Researcher: This site on an Actinomycetota thymidine kinase offers an exposed strand beside a helix and loops, mixing greasy side chains with charged ones. How does a binder satisfy the backbone hydrogen bonds and cover the grease without burying unpaired charges?

The target: MAELKYFTGSMNSGKSTMALQEHHSRGGEGVLYTKQDRAGSGVISSRLGLKATAEEIGDLLDLYDDIAERGVPYVIVDEAQFLSYKQVGQLAGVVDGIKIDVYCYGILTDFQGQLFPGSKRLVELADKIEVLPVYARCWCGNRATHNARVVDGVMVYKGEQVHIGGNESYTTLCRHHFMAGVA

The starting 73-residue minibinder: MRLSIERLGGGEYEITVYTNDGKVYEIRVDLDDLIKILALAEFKDSDDYEEILIALLQDNRFDKSKKSDDDDN

This is the structural model for those sequences.
């Protein structure tokens, strides 16, 4: 039975990586949407190097009609917190009327702790909600187990010489990418 | 800790909490209580949230699993 599923969590929970992984695991025949992506290119990317073309959702787009016209076996929506109240209802209508899975990914609250209207409606209508744990994540989407020091874009290990005055930052990596030296 | 929610219909939701030490807690709540629980998730570190959530799940106000007026035979 088709379901509306809502995946939420903090910005660091790897939601876009999960969206891309779900898309690829299903064979890539569905449609990806995003809303208010400032990149403007309609591309969702991850640090894994996975990319997919995403359809931009304008405020006036009727998602039911658009999805019905496409004839796709599933729908993925990233940045779903930006959906209008009506657009979330249209996605529920896609599940109920077209009988395909719809997976929505987004954050729950704004900087003031208020529910985004799209997120509130997703909580109301989703058949299942998953709250992703707040874990440090590698850019590949796997759980990070190591902290890496990066100076001027180059990963350095403890005890190595560090150029005084270079830009220093820290990132989190899984063991695989930490050992490979790929930040 | 992982939090999974299933919509049951009739205005009820089932929350399943998987703790870091492998315990599982299940509780049925209405939408208003679900929103309160989710809001706690956004404002707390994972460790602090788990302690608070378990305390809330053991509060008698949330013990709907023993009887439901909507599901009464």

Modeller: The structures and binding effects are all computed estimates, which experiments would have to confirm. The binder's first strand pairs with target D127, I129 and V131, while its first helix lies against target L108, V123 and E124.

Researcher: The first round mutates the binder with I5V and A39I. I5 pairs with and packs against target I129; A39 has no steady contact.

Modeller: Predicted affinity rises sharply, making this the incumbent. V5 keeps both interactions, and I39 grazes target L108, T109 and L115. Extra hydrophobic cover may help, though neither mutation is tested alone.

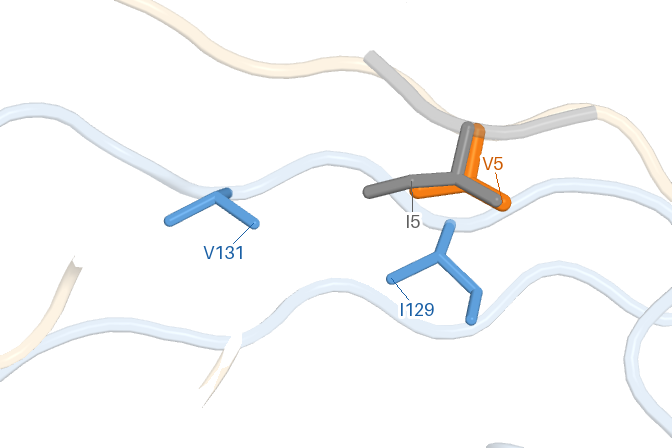
I5V beside target I129 and V131, with the old side chain gray, the new one orange and target residues blue. Only one of the repeated predictions is pictured each time, with dashes for its possible hydrogen bonds; the discussion ignores those that don't recur across predictions.

Researcher: What about L3P with Q58R? L3 hydrogen-bonds to the backbone of target V131 and packs there; Q58 has no steady partner.

Modeller: Computed binding goes far down. P3 only brushes target E130 and V131, and R58 finds no partner. Proline lacks a backbone NH, which probably disrupts the strand pairing.

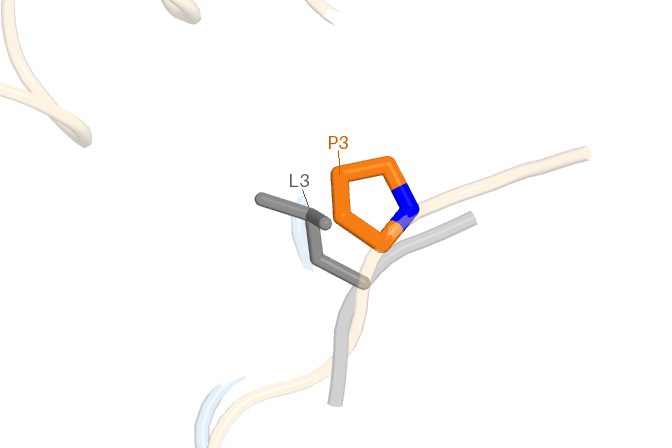
L3P, with the old binder laid onto the new pose and no target residue near enough to draw.

Researcher: And L38F with E42M? L38 rests on target V123; E42 contacts target L108 and hydrogen-bonds to T109.

Modeller: Predicted affinity falls steeply, with no reliable pose. Phenylalanine may fit poorly, and methionine cannot replace the carboxylate's hydrogen bonding.

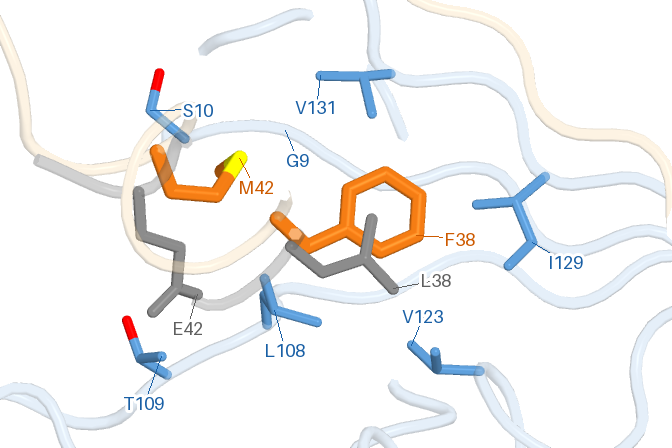
L38F and E42M among target L108, T109 and V123.

Researcher: Y13L with L38I? Y13 hydrogen-bonds to the backbone of target E124, and L38 covers target V123.

Modeller: Computed binding goes down heavily, and the binder's placement is uncertain. Leucine lacks tyrosine's ring and hydroxyl, while isoleucine's branching may suit helical position 38 badly.

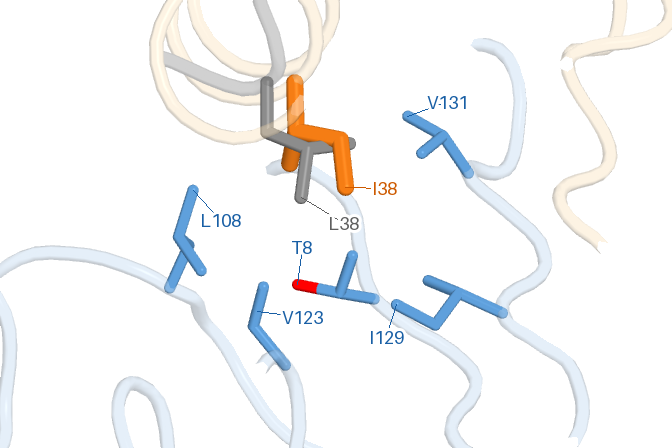
L38I near target L108, V123 and I129.

Researcher: E6A and L31M? E6 skims target D127 and K128; L31 packs against target E124.

Modeller: Predicted affinity falls. A6 touches target K128 and M31 still meets E124, so the contacts don't explain the drop.

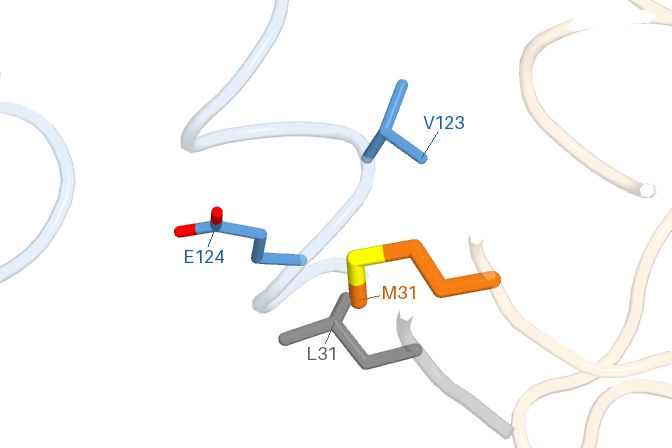
L31M beside target V123 and E124.

Researcher: Take V5Q and K44W. V5 pairs with target I129, and K44 lies against target S10 and V134.

Modeller: No dependable pose emerges, and computed binding goes far down. A polar amide may be unwelcome against isoleucine, though the bulky tryptophan could also be responsible.

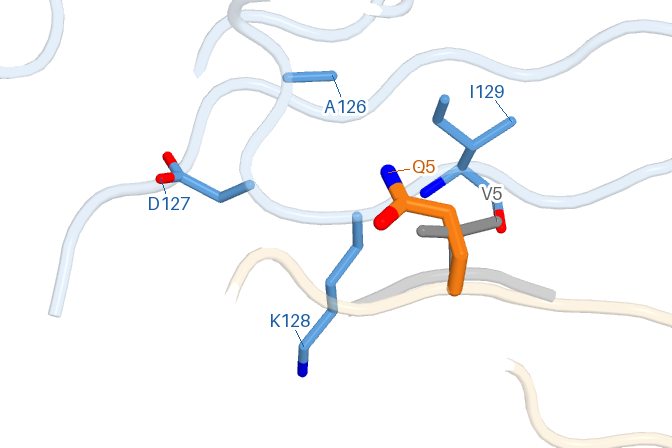
V5Q near target D127, K128 and I129.

Researcher: What of V5F, E6H and L38E? The old residues meet target I129, D127 and K128 (lightly), and V123, respectively.

Modeller: Predicted affinity falls sharply, leaving the pose in doubt. Putting a charge against target V123 could be costly, as could a ring at position 5.

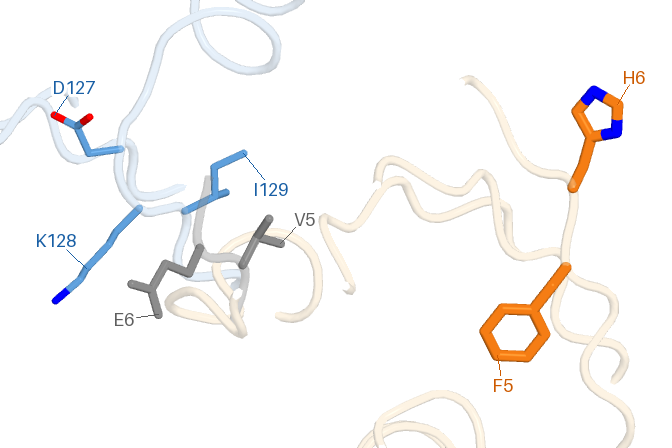
V5F and E6H by target D127, K128 and I129, with the variant laid onto the earlier pose.

Researcher: S4H and L31H? S4 grazes target I129 and E130; L31 sits on target E124.

Modeller: Computed binding goes down. H4 reaches target K128 and hydrogen-bonds to E130, and H31 contacts V123 and E124, but binder Y13 loses its hydrogen bond. That loss, or greater polarity at 31, may outweigh the gains.

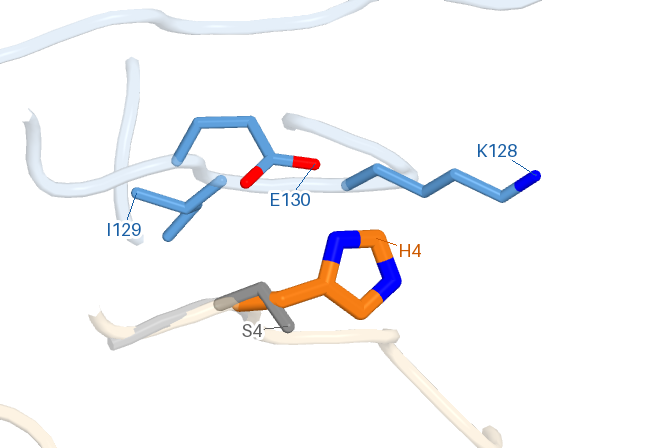
S4H alongside target K128, I129 and E130.

Researcher: How do R7Y and L31Y fare? R7 pairs with and packs against target D127, while L31 touches target E124.

Modeller: Predicted affinity falls a long way, without a trustworthy pose. Removing a positive charge near acidic target residues, or crowding in two rings, could explain it.

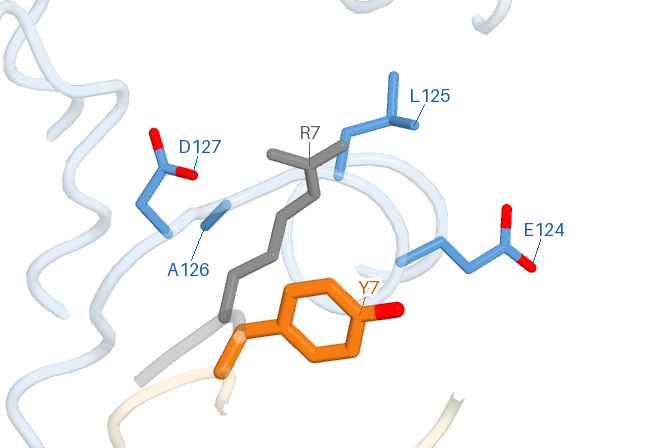
R7Y near target E124, A126 and D127.

Researcher: Now L3K and S4L. L3 pairs with target V131; S4 brushes target I129 and E130.

Modeller: Computed binding goes down steeply. K3 still touches target V131 but loses the backbone bond, and L4 makes only glancing contact. The strand pairing probably frays.

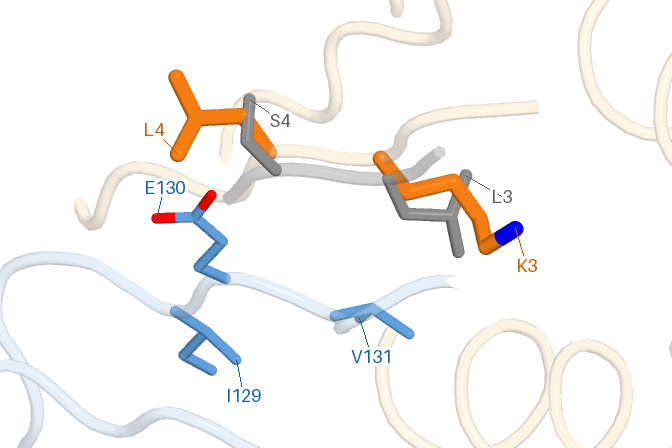
L3K and S4L opposite target I129, E130 and V131.

Researcher: L3I, V5A and L38A? The old side chains cover target V131, I129 and V123, respectively.

Modeller: Predicted affinity falls greatly, and no pose is convincing. The two alanines presumably leave this hydrophobic surface underfilled.

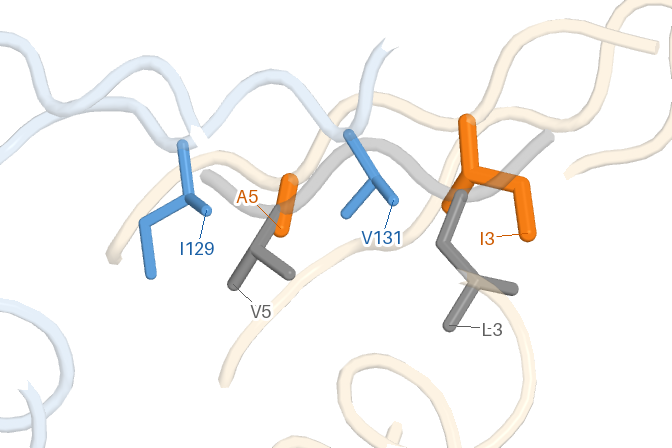
L3I and V5A facing target I129 and V131.

Researcher: Consider Y13W, I35L and F43R. Y13 hydrogen-bonds to target E124, I35 touches target L115, and F43 now lacks a steady contact.

Modeller: Computed binding goes up, and all three join the incumbent. W13 packs against target E124, L35 spans L115, K120 and V123, and R43 has no steady partner. Binder E42 gains hydrogen bonds to the target's L108 and T109 backbone. Better helix seating is plausible, but no single mutation can claim it.

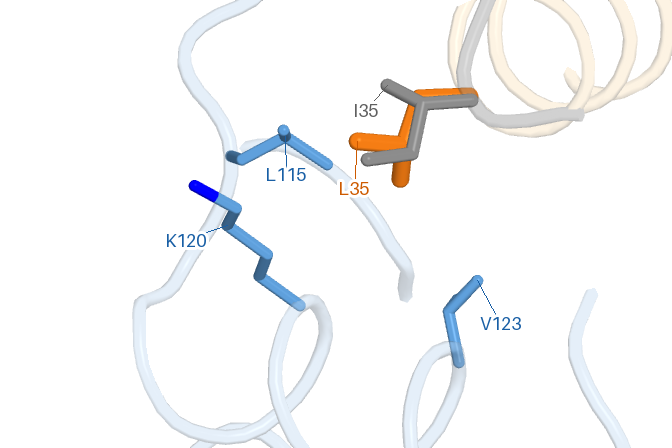
I35L against target L115, K120 and V123.

Researcher: R2E, V5Y and E6N? R2 forms a salt bridge with target E130, V5 pairs with target I129, and E6 skims target D127.

Modeller: Predicted affinity falls sharply. E2 loses the bridge, Y5 additionally reaches target V131, and N6 stays peripheral. Binder L3 loses its backbone bond and R7 its salt bridge. Charge repulsion and tyrosine's bulk may unsettle the strand.

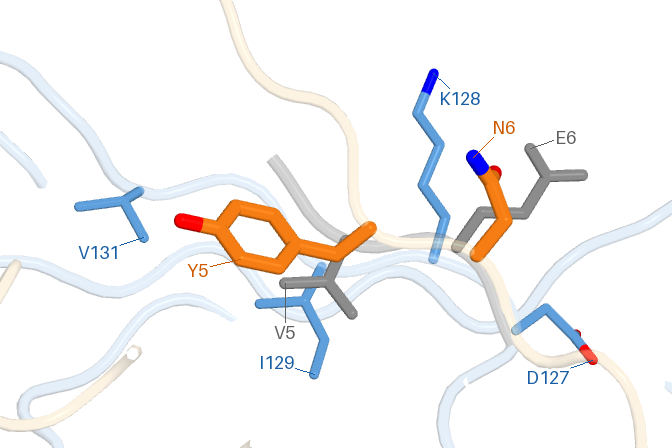
V5Y and E6N along target D127, K128, I129 and V131.

Researcher: E6R with L38Y? E6 has only slight contact with target D127; L38 lies on target V123.

Modeller: Computed binding goes far down, with the pose unresolved. Every replacement of L38 so far shares that fate, suggesting a close fit for leucine, although each comes with other mutations.

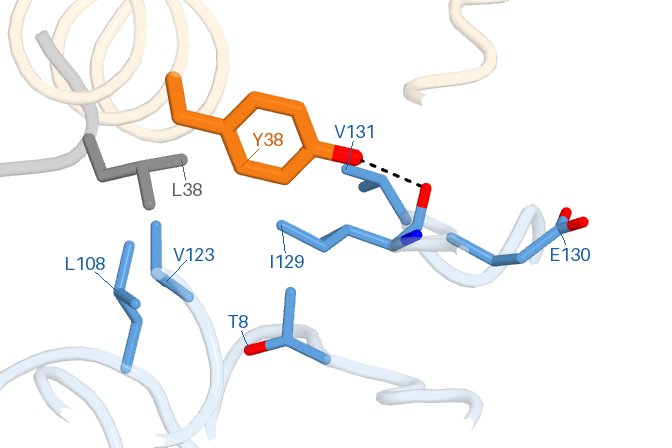
L38Y among target L108, V123, I129 and V131.

Researcher: And E6Q with L35F? E6 grazes target D127, while L35 contacts target L115, K120 and V123.

Modeller: Predicted affinity holds about level, so the incumbent stays. Q6 hydrogen-bonds to the backbone of target D127, F35 keeps leucine's partners, and binder W13 leaves target E124. Position 35 seems to have room for a ring.

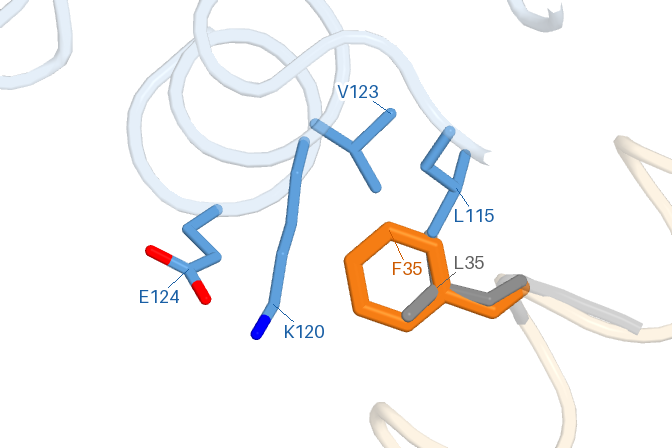
L35F beside target L115, K120 and V123.

Researcher: L31N and K44L? L31 packs against target E124, and K44 has no steady partner in this incumbent.

Modeller: Computed binding goes down sharply. N31 loses contact and L44 merely brushes target V134. Binder W13 also leaves target E124, and R7 loses its salt bridge, so leucine at 31 may support its neighbours.

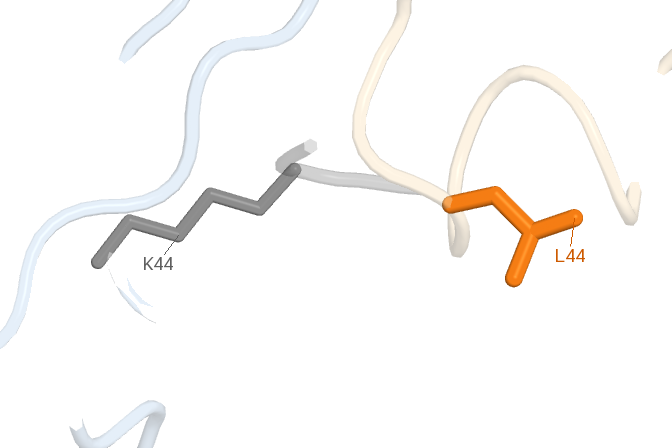
K44L, with the old binder overlaid on the new pose and no target residue within drawing range.

Researcher: Y49A with E51R? Both sit in the binder's second helix, without steady target contacts.

Modeller: Predicted affinity rises, and both are kept. Neither new residue makes a steady contact, but binder R43 gains hydrogen bonds to target T109 and D110, and binder S4 to target E130. The effect is presumably indirect.

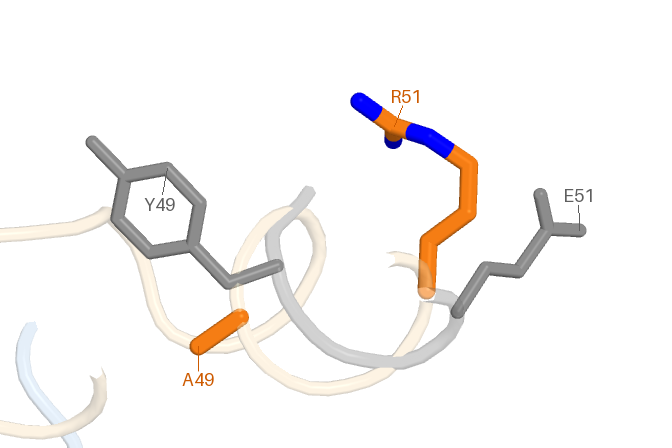
Y49A and E51R, with the old binder laid onto the new pose and no target residue close enough to show.

Researcher: Which design is best overall?

Modeller: That one, carrying I5V, Y13W, I35L, A39I, F43R, Y49A and E51R. Its predicted affinity is far above the start's, and its interface is confidently modelled.

Its sequence: MRLSVERLGGGEWEITVYTNDGKVYEIRVDLDDLLKILILAERKDSDDAERILIALLQDNRFDKSKKSDDDDN

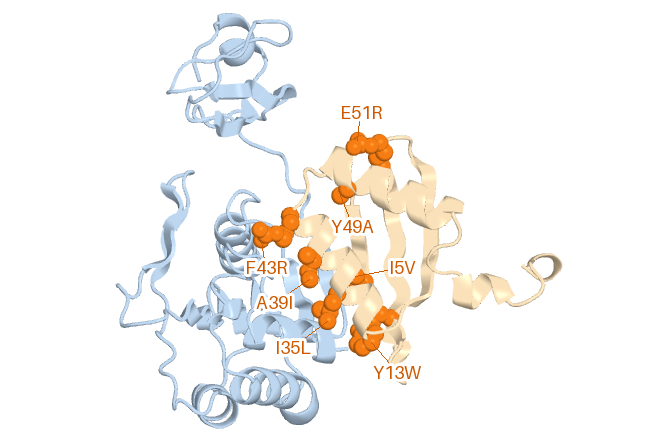
The final complex, target pale blue and binder pale orange, with side chains differing from the start as orange spheres.

Researcher: So what does this target want?

Modeller: The predictions favor an intact strand pairing through binder L3, V5 and R7, with aliphatic side chains against target V131 and I129, and arginines at 2 and 7 for target E130 and D127. On the binder's helix, they favor leucines at 31, 34, 35 and 38, plus I39, covering target L115, V123 and E124, with W13 alongside.

The target's loops take polar partners: binder E42 and R43 hydrogen-bond around target T109, S46 pairs with target V134, and D45 and D47 form salt bridges with target R143.

Since mutations come in groups, the warnings are inferences: avoid proline or lysine at 3, a negative charge at 2, rings, glutamine or alanine at 5, and replacing L31 or, especially, L38.